Mutating a minibinder against an Lcl C-terminal domain-containing protein

The target was a bacterial Lcl C-terminal domain-containing protein.

Target sequence: MKTILLALLCTLGPLSNASAQTCQSDTIVASTPTERFTDHEDGTVTDTGTGLTWKVCSEGQSYNVSGGGCDSAAATYPWQGALQQAAAVNVASFAGQSDWRLPNQKELNSIIERQCIDPAINLEVFPSTPSDSFRTASPYAGSTDSAWLVYFYNGYGFPYGNSYYYFVRLVRGGQ

Starting minibinder: MLSEEQEKEIFRVMDGLHRAFQKFPNDPTVKKYQRNFTLKYQLVQQNPDITDEEALKLMEKYGLEEIVEFLKKEGLID

This is the structural model for those sequences.
């Protein structure tokens, strides 16, 4: 009996899914339905709606080939650090590619899931995405020291200083 | 369709709530305000024919005036 209880506890174990994500799927049509993406099973997905290819994991995380998830904590970067990270990913030829880059604001907006908050992203496609601010390559015209961010709690864009630390998701293709 | 003035006001409040969360990341009132405002704005955004009056009614039902008053008190919006 104790062994059966322990097995039940292990099988019901901590799905450390402290997911606070809320999706209004009964009233809002998904803006980024999973079928829009082609999963290459190499840590990349192609968005068939935009032609962009995204890294599945946020920078600092590691793609788990067997499970399809993103392991480890995502890292944050100041502006110059984000550019250096994209260069490092290209030197490593992630998924056999060397043209990874920081998305612009329009591109990053294209993967916002408008039916969800906390985070405002399709977690089936982009698992373990931090519910926080992500860098874009789009400079803010109001200050040379600032660039636009996308806040993946709710999908809101705002400008902020380049010296602060924010998350990064890399993209390739498009234009 | 929302007017430019209404859209600007929504973004002003959303920016203020973002700043409130940065300042008070564990405050349950701030978390509630940000959550409630965002959930209702998503309903506004998904209705392309929504009028300013309909949008305001949705937002006011969840305490928009209280949120704005809090943000002004904290100096997070003007």
């Amino acid at each position: 009996m104790k062994t059966i209880l322990l097995a039940l506890l292990c099988t019901l174990g901590p799905l450390s899914n402290a997911s606070a994500q809320t999706c209004q799927s009964d009233t809002i049509v998904a803006s980024t339905p999973t079928e829009r993406f082609t999963d290459h099973e190499d840590g990349t997905v192609t968005d068939t709606g935009t032609g962009l290819t995204w890294k599945v994991c946020s920078e600092g995380q590691s793609y788990n080939v067997s499970g399809g998830g993103c392991d480890s904590a995502a890292a944050t970067y100041p502006w110059q650090g984000a550019l250096q990270q994209a260069a490092a990913v290209n030197v490593a030829s992630f998924a056999g590619q060397s043209d990874w880059r920081l998305p612009n604001q329009k591109e990053l907006n294209s993967i916002i899931e408008r039916q969800c908050i906390d985070p405002a992203i399709n977690l089936e496609v982009f698992p373990s995405t931090p519910s926080d601010s992500f860098r874009t390559a789009s400079p803010y015209a109001g200050s040379t020291d600032s660039a636009w961010l996308v806040y993946f709690y709710n999908g809101y864009g705002f400008p902020y200083g380049n010296s602060y630390y924010y998350f990064v998701r890399l993209v390739r293709g498009g234009q | 369709m929302l007017s430019e003035e209404q859209e600007k006001e929504i973004f002003r409040v959303m920016d203020g709530l973002h700043r409130a969360f940065q300042k008070f990341p564990n405050d349950p009132t701030v978390k509630k305000y940000q959550r409630n405002f965002t959930l209702k704005y998503q309903l506004v955004q998904q209705n392309p024919d929504i009028t300013d009056e309909e949008a305001l009614k949705l937002m006011e039902k969840y305490g928009l005036e209280e949120i704005v008053e809090f943000l002004k008190k904290e100096g997070l919006i003007d």

All structures were computed, and every statement about binding is a prediction drawn from a modeled interface, not a measurement.

The first mutant carried F21M and Q34L, and predicted affinity rose sharply over the starting design. On binder helix 2, Q34 had rested against target Y153, whereas L34 reached both Y151 and Y153. On helix 1, M21 only grazed target Y151, as F21 had, and binder H18 gained contact with target Y160. Leucine probably suited the aromatic surface better than a polar amide, though its effect could not be separated from that of M21. This mutant became the working design.

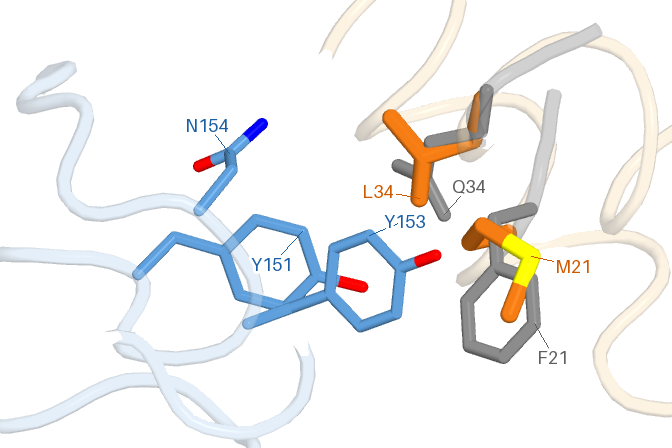
Q34L and F21M beside target Y151, Y153 and N154, with old side chains in gray, new ones in orange and target residues in blue. These views use one predicted model apiece and draw its polar contacts as dashes; a bond that most other predictions lack is treated as absent in the text.

With D15E and Y41F, predicted affinity fell. The longer E15 on helix 1 settled against target F158, which D15 had only brushed, and F41 on helix 2 made fuller contact with target Y156. However, binder T38 lost its hydrogen bond to target N154, which may have outweighed the added packing. Neither mutation was kept.

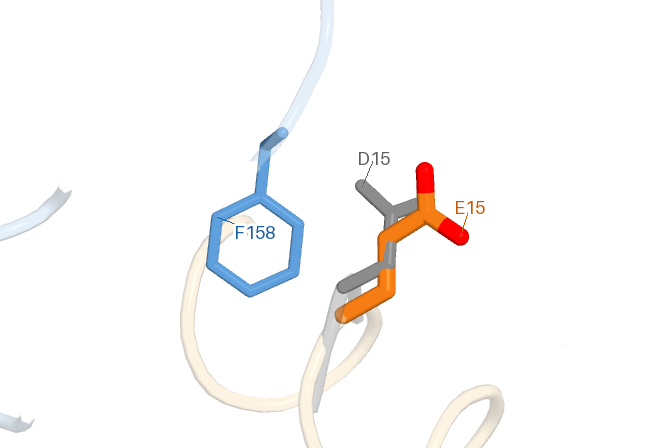
D15E beside target F158.

R19Q and L34V together lowered predicted affinity steeply. Position 19 on helix 1 stayed at the fringe of target Y160 with either side chain. V34 still met target Y153 but gave up the contact that L34 had made with Y151. Valine was plausibly too short to span the two rings, although removing the charge of R19 could also have mattered. The working design was unchanged.

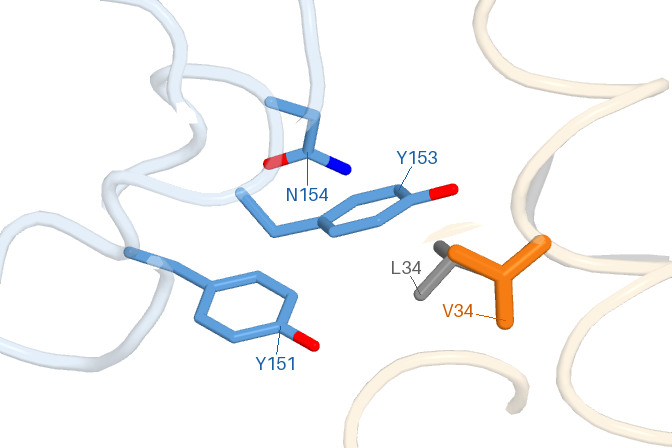
L34V with target Y151, Y153 and N154.

The next mutant combined L34Y and Q45F, and predicted affinity fell a long way. Y34 retained contact with target Y151 and Y153 and added a hydrogen bond to N154, while position 45, also on helix 2, had no lasting contact before or after. Elsewhere, binder H18 and Q22 lost target Y160, and binder L43 lost target I28. New contacts joined binder H18 to target Y156 and binder Q46 to target R114. The bulkier tyrosine may have shifted how the helices sat on the target. The mutant was set aside.

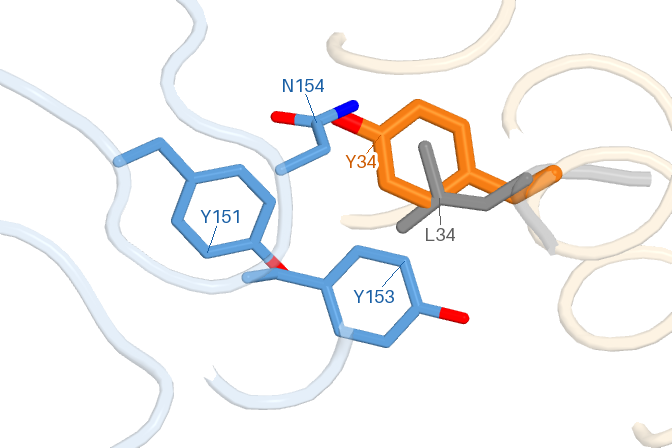
L34Y with target Y151, Y153 and N154.

L39F and Q42N, both on helix 2, raised predicted affinity. L39 had lain against target Q24 and I117, with a backbone hydrogen bond to Q24. F39 lacked that bond but covered a broader patch formed by target T22, Q24, I28, C116 and I117. Binder Q42 had hydrogen-bonded to target Q24 and the backbone of R114 and C116. The shorter N42 kept the R114 bond, formed one to target Y156 and leaned against both residues.

Nearby, binder R35 moved from target T22 to I117, and binder L43 lost target Q24. Binder M21 gained contact with target Y153, and binder Q46 gained a hydrogen bond to the backbone of target V29. The broad ring and the rearranged hydrogen bonds could each have helped. Both mutations joined M21 and L34 in the working design.

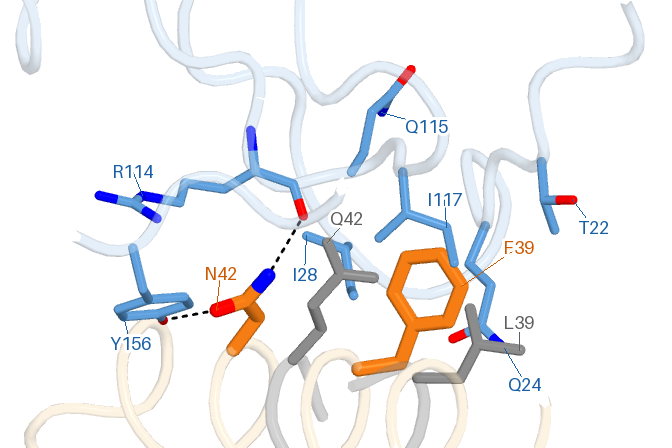
L39F and Q42N among target T22, Q24, I28, R114, Q115, I117 and Y156.

When L34Y was paired with R35Y, predicted affinity dropped far below that of the new working design. Binder L34 had contacted target Y153, and binder R35 target I117. The mutant could not be placed reliably on the target, so its contacts were unknown. Adjacent tyrosines may have been too bulky for this stretch of helix 2. Both were discarded.

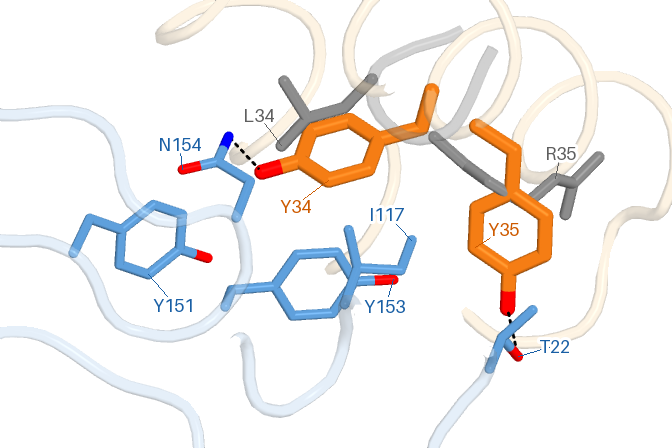
L34Y and R35Y with target T22, I117, Y151, Y153 and N154.

V13I on helix 1 and K57E on helix 3 left predicted affinity about level. Neither position made persistent contact with the target before or after, which probably explained why even a charge reversal mattered so little. Binder F39 picked up target Q115 without evident benefit, and the mutations were not carried forward.

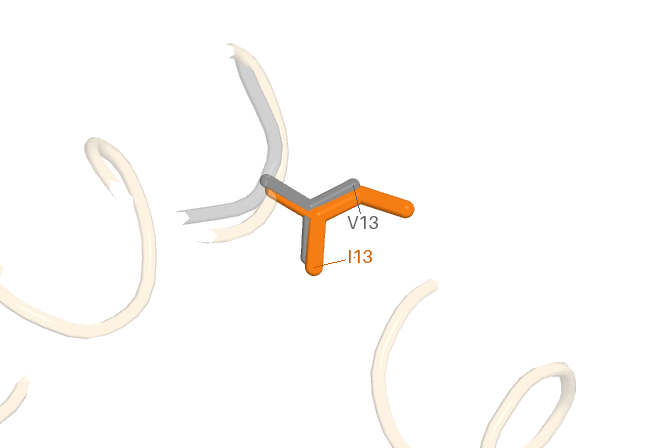
V13I, with no target residue near enough to be drawn.

With Y33W and L43F on helix 2, predicted affinity was essentially unchanged. W33, like Y33, formed no stable contact with the target, and F43 skimmed target T27 and I28 just as L43 had. Binder K31 gained a backbone hydrogen bond to target Y153, but the larger rings apparently added little useful surface. The working design was retained.

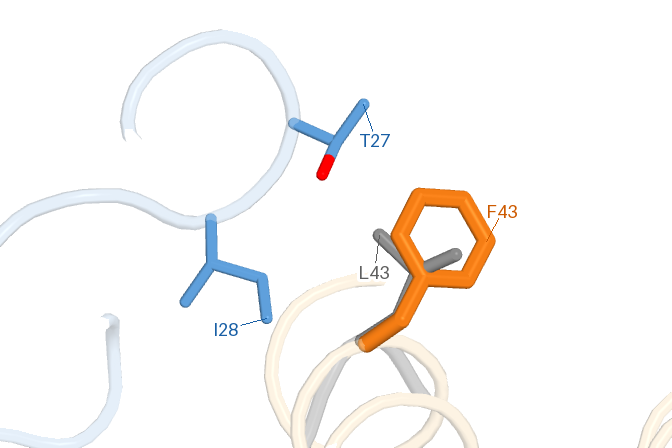
L43F beside target T27 and I28.

M21F and Q22D on helix 1 brought a large fall in predicted affinity. The restored F21 touched target Y153 as M21 had, and D22, like Q22, had only marginal contact with target Y151, so the contacts did not explain the loss. Flexible methionine may have fitted better, and aspartate, which generally favors helices less than glutamine, may have added a cost. Neither mutation was adopted.

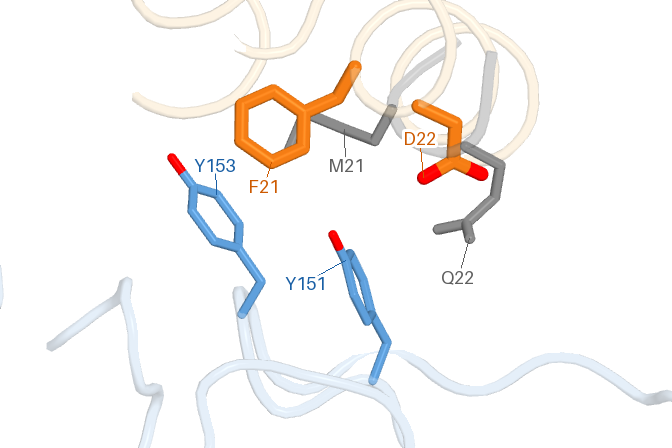
M21F and Q22D beside target Y151 and Y153.

Combining H18L with M21F lowered predicted affinity. L18 lay against target Y151 and F158, as H18 had, while F21 reached target Y151 as well as Y153, and binder L43 gained target I28. More contact was therefore no guarantee of a better prediction. Both mutants that restored F21 had lost ground, which suggested a preference for methionine, but each carried another mutation. The working design kept H18 and M21.

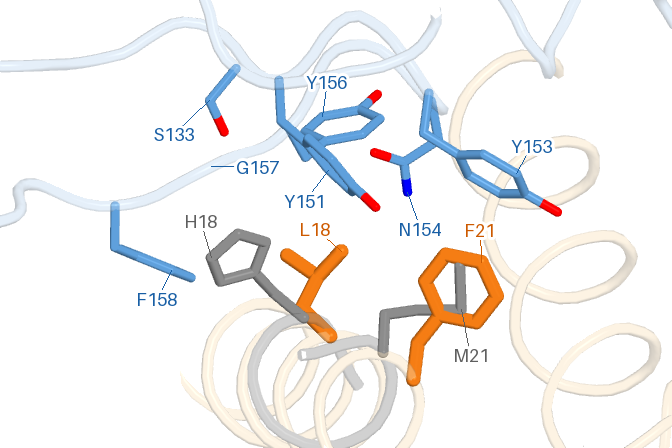
H18L and M21F with target residues including Y151, Y153, Y156 and F158.

For F39P with Y41F, predicted affinity fell sharply. Binder F39 had covered the patch around target Q24, I28 and I117, and binder Y41 had rested on target Y156, but the mutant had no dependable binding arrangement. Proline removed the broad ring and, lacking a backbone amide hydrogen, probably disturbed helix 2. The share due to Y41F was unclear, and both mutations were dropped.

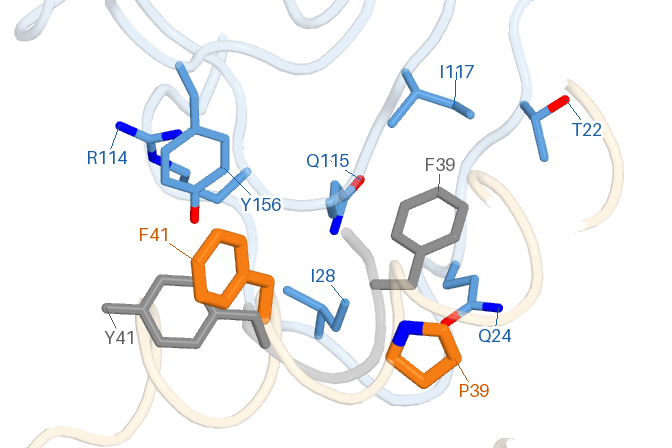
F39P and Y41F laid onto the working design's pose, with target residues including Q24, I28, I117 and Y156.

L34F and F39L swapped two side chains along helix 2, and predicted affinity fell heavily. The model gave no trustworthy placement, leaving it unclear what became of the contacts with target Y153 and the patch around target I117. Leucine at 39 had been compatible with a modeled complex earlier, so the larger ring at 34 was a likely contributor, perhaps compounded by the loss of F39. The swap was not kept.

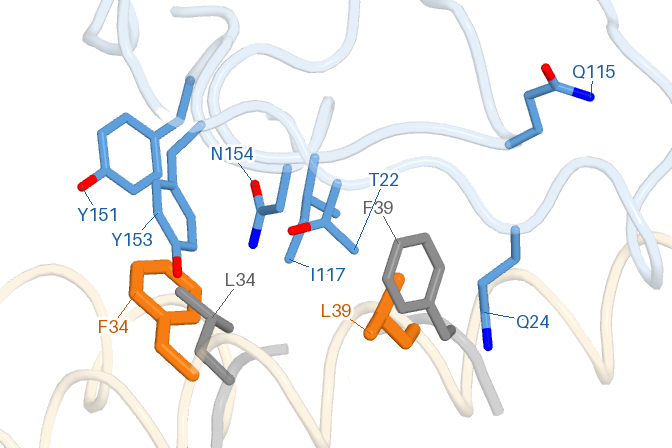
F39L and L34F with target residues including T22, Q24, I117, Y151 and Y153.

T38I and F39I produced a steep decline in predicted affinity. On helix 2, T38 had hydrogen-bonded to target N154 and nestled against N154 and Y156. An isoleucine side chain could not supply that bond, and at 39 it offered less reach than phenylalanine. Either loss could have been responsible, but the mutant's position on the target was too uncertain to show new contacts. The working design stood.

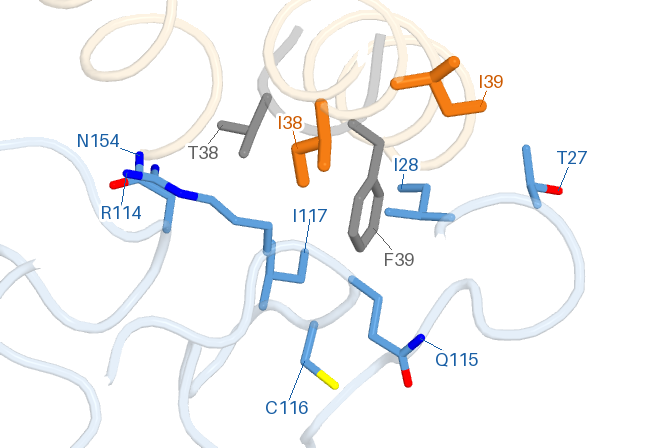
F39I and T38I with target residues including I28, R114, C116, I117 and N154.

The mutant carrying K31V and Q46E on helix 2 had lower predicted affinity. Position 31 made only glancing contact with target Y153 in either form. Binder Q46 had hydrogen-bonded to the backbone of target T27 and V29. E46 lost those bonds, although it stayed against target I28 and reached R114, and binder L43 also met I28. Glutamine can donate hydrogen bonds to backbone carbonyls while charged glutamate cannot, which plausibly outweighed any attraction to the arginine. Neither mutation was retained.

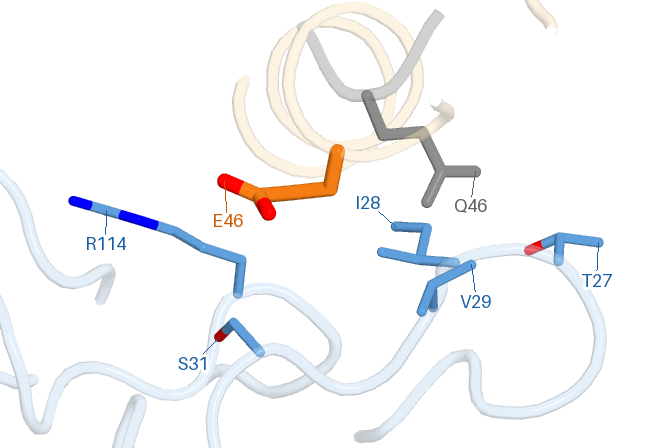
Q46E among target T27, I28, V29, S31 and R114.

F11R and N42M sent predicted affinity far down. On helix 1, F11 had lain against target Y156, whereas R11 found no consistent partner. M42 touched target I28, R114 and Y156 but lacked the hydrogen bonds of N42, and binder L43 gained target T27. Losing the aromatic contact, the polar anchoring or both probably accounted for the fall. The mutant was not taken forward.

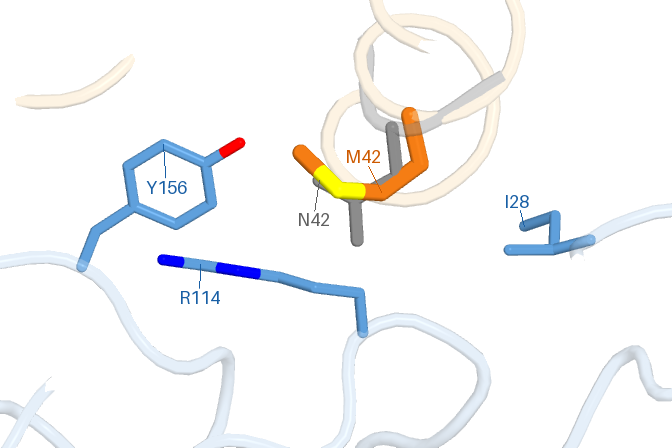
N42M with target I28, R114 and Y156.

The best design overall was the working design carrying F21M, Q34L, L39F and Q42N. Its predicted affinity was far above that of the start, and its interface was modeled with confidence.

Final sequence: MLSEEQEKEIFRVMDGLHRAMQKFPNDPTVKKYLRNFTFKYNLVQQNPDITDEEALKLMEKYGLEEIVEFLKKEGLID

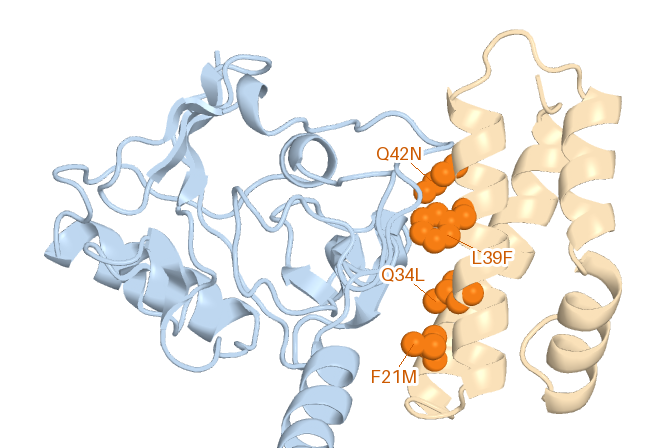
The whole final complex, with the target in pale blue, the binder in pale orange and side chains that differ from the start as orange spheres.

The predictions favored a binder that covered the target's aromatic surface with well-fitted side chains. Binder F11, M14 and Y41 met target Y156, binder D15 and H18 met target F158, with H18 also reaching Y151, and binder M21 and L34 met target Y153. Flexible methionine appeared to suit position 21, medium-sized leucine position 34, and a broad phenylalanine position 39, facing target T22, Q24, I28, C116 and I117. Neutral polar side chains supplied the hydrogen bonds: binder T38 to target N154, binder N42 to target Y156 and the R114 backbone, and binder Q46 to the backbone of target T27 and V29.

Because mutations came in pairs, preferences at single positions remained inferences. With that limit, the predictions argued against valine or aromatic rings at binder position 34, phenylalanine at 21 or 41, proline or smaller aliphatic side chains at 39, and arginine at 11. They also disfavored trading the hydrogen bond donors at 38, 42 and 46 for hydrophobic or acidic residues, and showed no clear gain from added bulk at the peripheral positions 13, 33 and 43.